User: The target is an HTH MerR-type domain-containing protein from Lactobacillus, possibly just one domain of it, and the binder is a nanobody.

Target: MTKYHIKDVSETMGISVYTLRYYEKIGVLSFVKRDENGVREFEPRDLVTLNTIECLKKTDMPLKDIKNYLNLIDDGISSADERLQMFVDQK

Starting nanobody: QVQLVESGGGLVQAGGSLRLSCAASGITFSDYDMAWYRQDPGKQRALVARIYTDDDTEYDDSVKGRFTISRDNAKNTVHLQMNSLKPEDTAVYYCNAVNDLLYRGYWGQGTQVTVSS

Co-folded model of the target and the binder:
């Protein structure tokens, strides 16, 4: 599985390392694993999540609502209606 | 050469307290996130507590309110104050230091904590 470090993610996505650490601190980026030495390792799915965060920010969605949306994705199919309603309300 | 040296482990009765210390050398300590992990027999290491370079902290739910992590950048040490100890806290406790920007992570050798019922 391809793995990325925070500096690589920052350069590739155009998101500062400070912002990436802030996203983790506030819980919008809570799925980042750590390697056997405790160093953060980003996987392709984390980059998809980051792209989603950046896209939703462009719609002026507050980070609190972005966090709730991302948590509903983790709950699977049972939360699909809730995720759709969040997008409807944002419009 | 980077070294992390844990101390303060030992045998204690349930309800008691211990204070673990980890002394770091060979790193710019203030640039490292510091953590305590523990390993139960037959299991993988699990996070107990972490303290970031900005002094923000993170705890496993099982230790919240009983354990306190702290750091002293002047002495290059991190501590874990463990209160209200339970037999299930018995484990080898490891100090961890991470700098994600340098792609560097280090472990101590571990210190045994044994809590008797």
């Amino acid at each position: 599985m391809t793995k990325y470090h925070i500096k690589d993610v920052s350069e590739t996505m155009g998101i500062s390392v400070y912002t990436l650490r802030y996203y983790e601190k506030i819980g919008v980026l809570s799925f980042v694993k750590r390697d056997e030495n405790g160093v953060r390792e980003f996987e392709p799915r984390d980059l998809v999540t980051l792209n989603t965060i950046e896209c939703l920010k462009k719609t002026d969605m507050p980070l609190k609502d972005i966090k709730n949306y991302l948590n509903l994705i983790d709950d699977g199919i049972s939360s699909a209606d809730e995720r759709l309603q969040m997008f409807v309300d944002q419009k | 050469q980077v070294q992390l040296v844990e101390s303060g482990g030992g045998l204690v009765q349930a309800g008691g307290s211990l204070r673990l210390s980890c002394a770091a050398s060979g790193i710019t300590f203030s640039d490292y996130d510091m953590a305590w992990y523990r390993q139960d027999p037959g299991k993988q290491r699990a996070l107990v507590a972490r303290i970031y370079t900005d002094d923000d902290t993170e705890y496993d739910d099982s230790v919240k309110g009983r354990f306190t992590i702290s750091r002293d950048n002047a002495k290059n040490t991190v501590h874990l104050q463990m209160n209200s100890l339970k037999p299930e806290d018995t484990a080898v406790y490891y100090c961890n230091a991470v700098n994600d920007l340098l792609y560097r992570g280090y472990w101590g050798q571990g210190t045994q904590v044994t809590v008797s019922s």

Where is the site?

Advisor: It spans target helices carrying Lys7, Asp8, Val17, Arg21, Glu24 and Lys25, and loops carrying His5, Arg34 and Glu36 through Arg40. Numbering is sequential along each chain, not by an antibody scheme. All structures and outcomes here come from computer prediction, not from experiments.

User: What happens with the nanobody mutations aspartate 54 to serine, asparagine 96 to tyrosine and tyrosine 103 to methionine?

Advisor: This candidate is predicted to be very harmful. In the starting design, Asp54 forms a salt bridge with target Lys25, Asn96 hydrogen bonds to the target Asn37 backbone, and Tyr103 meets target His5, Lys7 and Asp8. The candidate has no reliable placement, so the cause is unresolved.

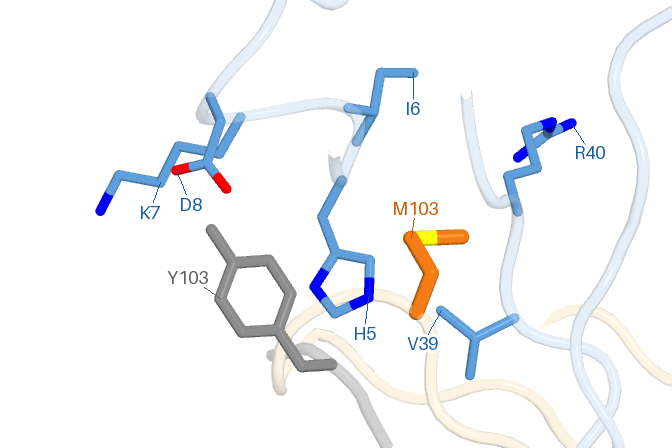
Tyrosine 103 to methionine, overlaid on the earlier pose near target His5, Lys7 and Asp8, with the old side chain gray, the new one orange and target residues blue. In every panel, a dashed line is a polar contact in that particular model; only those that persist from model to model count as bonds in the text.

User: And valine 98 to arginine, tyrosine 103 to histidine and glycine 105 to serine?

Advisor: They are expected to reduce affinity sharply. Val98 rests against target Gly38 and Val39, and Gly105 grazes target Asn37 and Val39. Larger residues might crowd that loop, but no trustworthy complex emerges to show it. The starting design remains the running best.

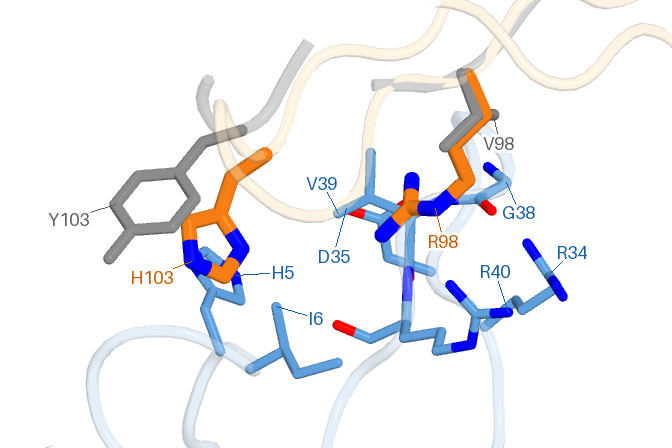
Valine 98 to arginine and tyrosine 103 to histidine, overlaid on the earlier pose near target His5, Gly38 and Val39.

User: What about aspartate 56 to tyrosine with glutamate 58 to aspartate, in CDR2?

Advisor: The pair is predicted to be helpful and becomes the running best. Position 56 trades its salt bridge with target Lys25 for a ring that lies against that lysine and hydrogen bonds to its backbone. Nanobody Tyr52 also gains a hydrogen bond to target Glu24. Position 58 has no lasting contact either way.

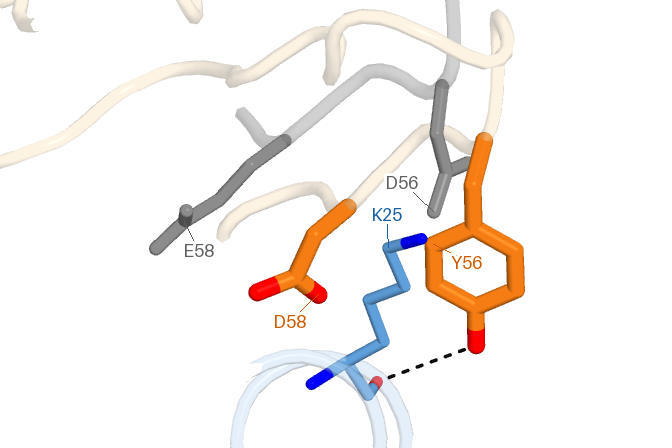
Aspartate 56 to tyrosine and glutamate 58 to aspartate, with target Lys25.

User: Suppose only one is reversed: tyrosine 56 to aspartate?

Advisor: That is expected to reduce affinity. The salt bridge to target Lys25 returns, but the backbone hydrogen bond goes, and nanobody Tyr52 leaves target Glu24 and Lys25. This isolates Tyr56 as useful, perhaps because its ring covers the lysine's hydrocarbon stem and helps seat Tyr52.

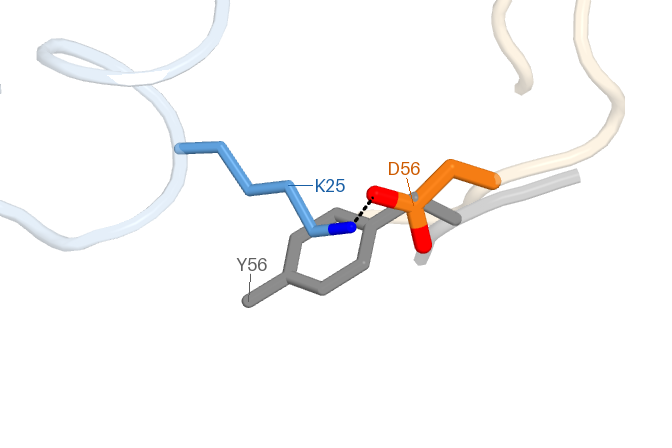
Tyrosine 56 to aspartate beside target Lys25.

User: How does tyrosine 103 to serine fare in CDR3?

Advisor: It is predicted to be harmless, with no clear gain, so the running best keeps Tyr103. Serine still touches target His5 and adds a hydrogen bond to it, suggesting that a ring is not essential here.

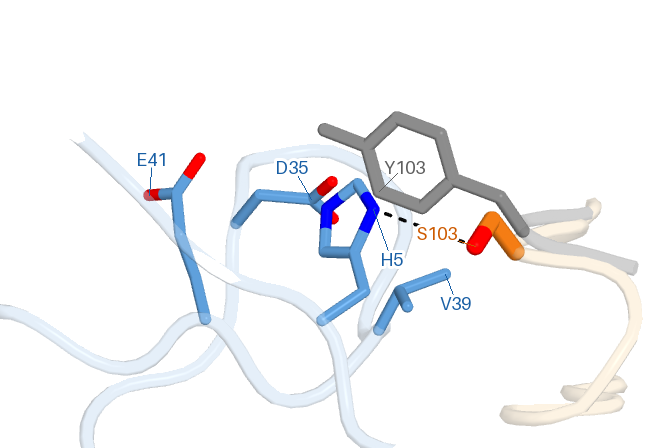
Tyrosine 103 to serine near target His5 and Val39.

User: Valine 98 to leucine?

Advisor: The prediction is that it is harmful. Leucine touches target Gly38 and Val39 as valine does, but nanobody Asp100 loses a salt bridge with target Arg21 and its packing against target Arg40. The extra bulk may displace this stretch of CDR3.

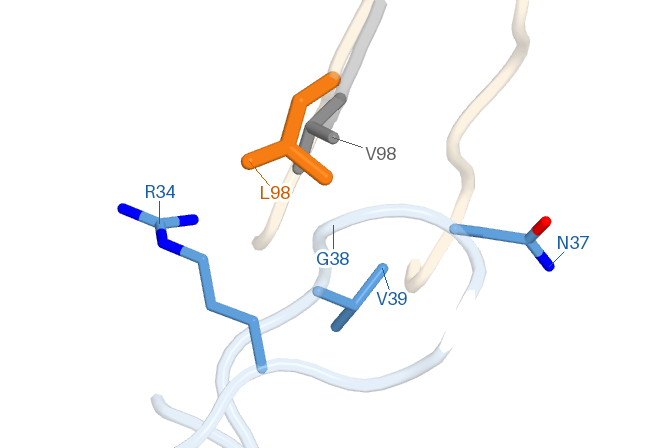
Valine 98 to leucine beside target Gly38 and Val39.

User: What of arginine 50 to lysine, aspartate 54 to glutamate and tyrosine 106 to phenylalanine?

Advisor: Together they are expected to reduce affinity. Lys50 gains a salt bridge to target Glu24 while staying near the like-charged target Arg34, and Glu54 reaches target Arg21 as well as Lys25. Position 106 still only brushes the target. However, nanobody Tyr56 loses its backbone hydrogen bond and Asp100 its link to Arg21, so the new ion pairs may come at the expense of existing contacts.

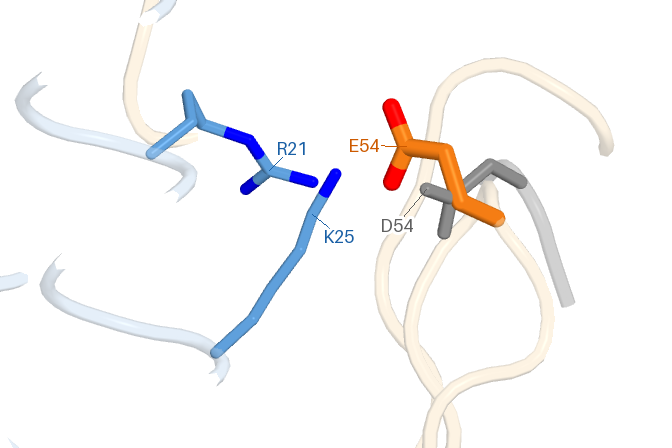
Aspartate 54 to glutamate with target Arg21 and Lys25.

User: And aspartate 100 to glutamate?

Advisor: This mutation is expected to enhance affinity and joins the running best. The salt bridge moves from target Arg21 to Arg34, contact with target Val39 appears, and the packing and backbone hydrogen bond at target Arg40 remain. The extra methylene plausibly gives the acid a better reach along this loop.

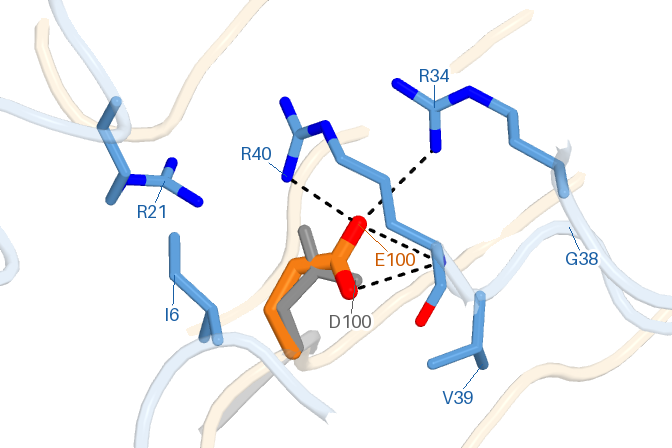
Aspartate 100 to glutamate among target Arg21, Arg34, Val39 and Arg40.

User: How about tyrosine 56 to aspartate, glutamate 100 to aspartate and tyrosine 103 to arginine?

Advisor: That candidate is predicted to be harmful. Asp56 pairs with target Lys25, and nanobody Tyr52 again leaves target Glu24 and Lys25. Asp100 pairs with target Arg40 instead of Arg34. Arg103 touches target His5 but lacks the tyrosine's hydrogen bond to target Asp8. The two reversions could explain the loss, leaving the arginine's effect unknown.

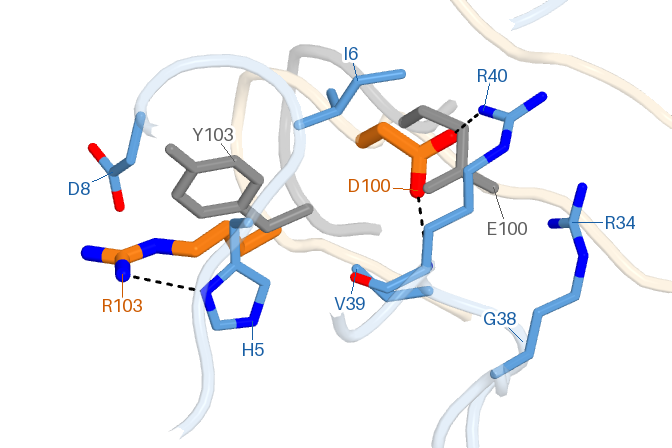
Glutamate 100 to aspartate and tyrosine 103 to arginine near target His5, Asp8, Arg34 and Arg40.

User: Tyrosine 56 to glycine with leucine 101 to threonine?

Advisor: Expect a large drop in predicted affinity. Gly56 hardly reaches target Lys25, and nanobody Tyr52 loses its hold on target Glu24 and Lys25. Thr101 gives up leucine's hydrophobic contact with target Val17 and only skims target Lys7. Both mutations remove nonpolar surface, and their shares cannot be separated.

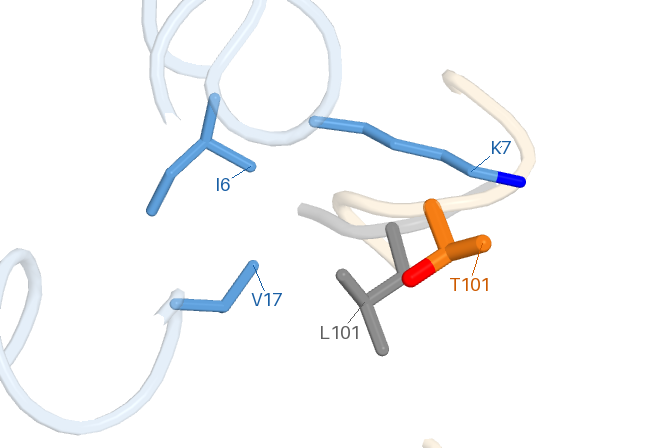
Leucine 101 to threonine near target Lys7 and Val17.

User: What does glycine 105 to serine do alone?

Advisor: It is predicted to be very harmful. Serine presses against target Asn37 and hydrogen bonds to its backbone, but nanobody Asn96 and Trp107 lose their hydrogen bonds to the backbones of target Asn37 and Glu36. Nanobody Tyr52 switches from target Glu24 to Arg34, and nanobody Glu100 ends up near the like-charged Glu24. Even a small side chain here appears to shift the whole interface.

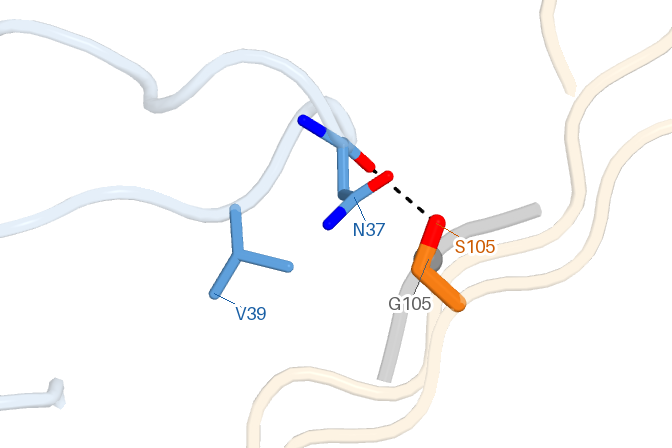
Glycine 105 to serine beside target Asn37 and Val39.

User: Valine 98 to serine?

Advisor: This is expected to reduce affinity. Serine makes only glancing contact with target Gly38 and Val39, and new contacts from nanobody Tyr103 to target His5 and Val39 do not compensate. With leucine also losing, valine's compact, nonpolar shape seems the best fit among those tried.

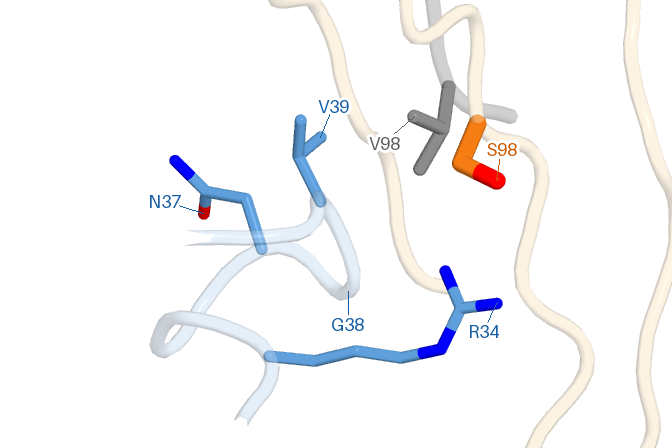
Valine 98 to serine beside target Gly38 and Val39.

User: What about threonine 53 to proline, aspartate 55 to leucine and tyrosine 103 to arginine?

Advisor: The combination is predicted to be helpful, and all three enter the running best. Arg103 keeps contact with target His5 and replaces the hydrogen bond to target Asp8 with a salt bridge. Position 53 still only grazes target Arg21 and position 55 has no stable contact, though nanobody Asp54 now lies against target Lys25. The gain could come from the charge pair, a reshaped CDR2 or both.

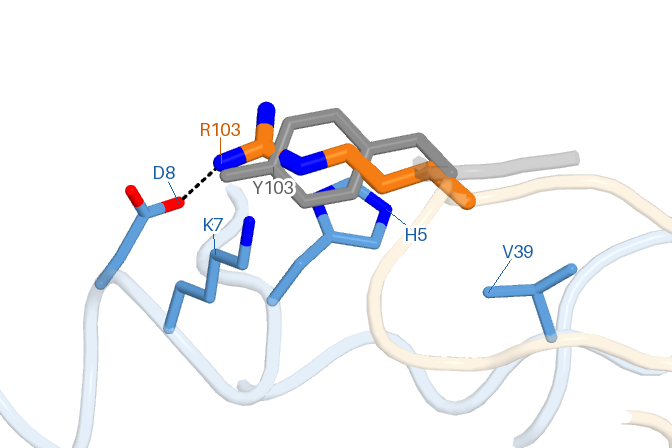
Tyrosine 103 to arginine near target His5 and Asp8.

User: And tyrosine 52 to leucine, leucine 101 to isoleucine and arginine 104 to threonine?

Advisor: They are expected to reduce affinity. Leu52 still touches target Lys25 but loses target Glu24, having no hydroxyl for the hydrogen bond. Ile101 keeps target Val17 but loses target Lys7, and position 104 stays marginal. Nanobody Asp54 also loses its packing against Lys25, although Tyr56 regains a backbone hydrogen bond there. No single mutation can be blamed.

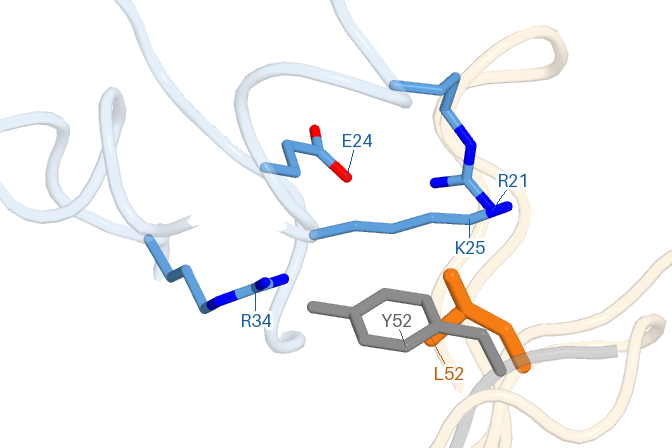
Tyrosine 52 to leucine near target Glu24 and Lys25.

User: Aspartate 33 to glutamate, in CDR1?

Advisor: It is predicted to be strongly harmful. The longer acid leaves target Arg21 and pairs with target Arg34, already the partner of nanobody Glu100. That may leave Arg21 without a countercharge. The same lengthening that is favored at position 100 is thus disfavored here.

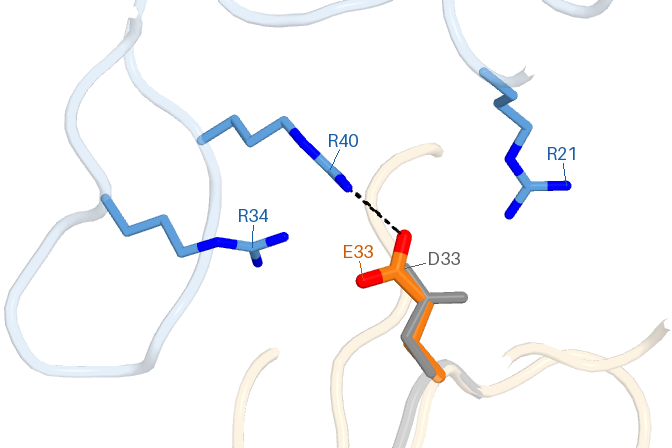
Aspartate 33 to glutamate among target Arg21, Arg34 and Arg40.

User: What of tyrosine 52 to arginine, asparagine 96 to tyrosine and arginine 103 to lysine?

Advisor: A steep reduction in affinity is expected. The original residues engage target Glu24 and Lys25, the Asn37 backbone, and His5 and Asp8, respectively. The candidate's position on the target is too uncertain to tell which mutation matters.

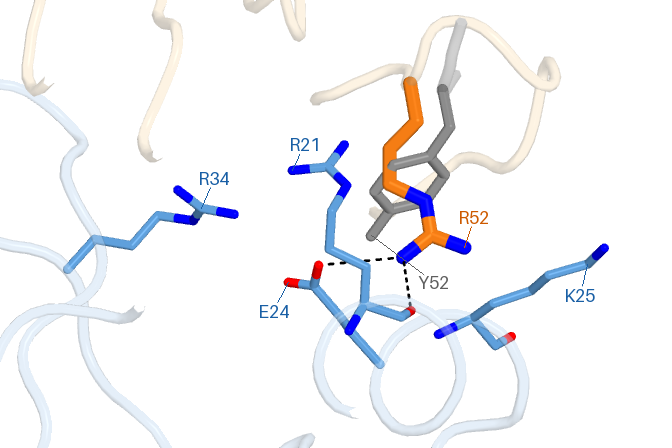
Tyrosine 52 to arginine near target Arg21, Glu24 and Lys25.

User: Aspartate 54 to phenylalanine with asparagine 96 to arginine?

Advisor: This pair is predicted to be very harmful. Phenylalanine cannot keep the salt bridge to target Lys25, and arginine may be too long for asparagine's place by the target Asn37 backbone. No dependable complex is modelled, as with each candidate that enlarges position 96, though other mutations always accompany that change.

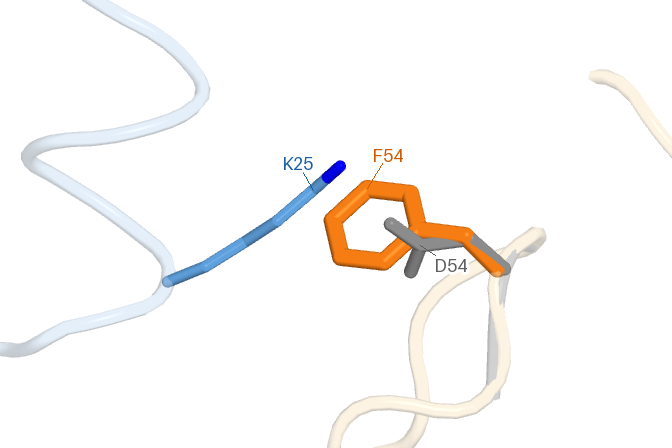
Aspartate 54 to phenylalanine, overlaid on the earlier pose beside target Lys25.

User: And asparagine 96 to glycine with arginine 103 to glycine?

Advisor: They are expected to reduce affinity. Gly96 loses the hydrogen bond to target Asn37, while Gly103 loses the salt bridge to target Asp8 and scarcely meets target His5. Nanobody Asp54 and Leu101 also lose packing against target Lys25 and Lys7, respectively. The running best stands.

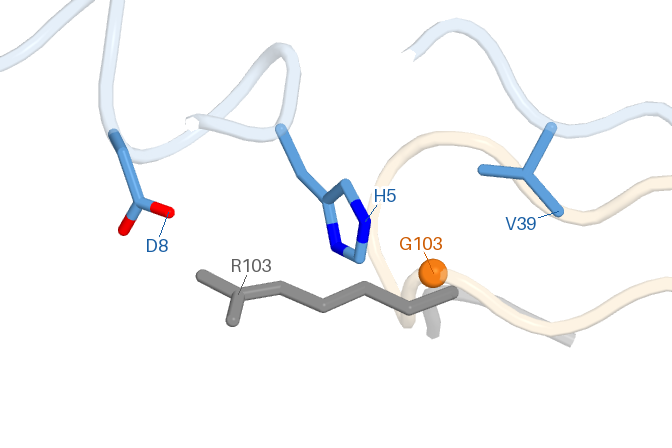
Arginine 103 to glycine near target His5, Asp8 and Val39.

User: Which design comes out best overall?

Advisor: The one carrying Pro53, Leu55, Tyr56, Asp58, Glu100 and Arg103. Its interface is confidently modelled, and it is expected to have much greater affinity than the starting nanobody.

Final nanobody: QVQLVESGGGLVQAGGSLRLSCAASGITFSDYDMAWYRQDPGKQRALVARIYPDLYTDYDDSVKGRFTISRDNAKNTVHLQMNSLKPEDTAVYYCNAVNELLRRGYWGQGTQVTVSS

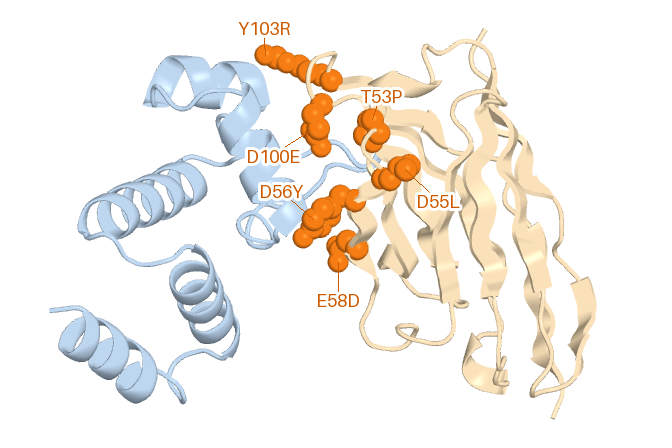
The whole final complex, with the target pale blue, the nanobody pale orange and the side chains that differ from the start as orange spheres.

User: So what does this target want from a binder?

Advisor: The predictions favor acids of the proper length facing its basic residues: nanobody Asp33 for target Arg21, Glu100 for target Arg34 and, less certainly, Asp54 for target Lys25. They also favor aromatic cover on Lys25 from nanobody Tyr56, alongside Tyr52, whose hydroxyl can bond to target Glu24.

Along the target loop from Glu36 to Val39, they favor a close fit: compact Val98, side-chain-free Gly105, and backbone hydrogen bonds from Asn96 and Trp107. Nanobody Leu101 supplies a hydrophobic contact with target Val17. Position 103 is more tolerant, with arginine pairing with target Asp8 in the best design.

The predictions disfavor resizing Val98, adding a side chain at 105, lengthening Asp33, removing the ring at 56 and, tentatively, bulk at 96. A new salt bridge or hydrogen bond tends not to help when it dislodges the contacts around it.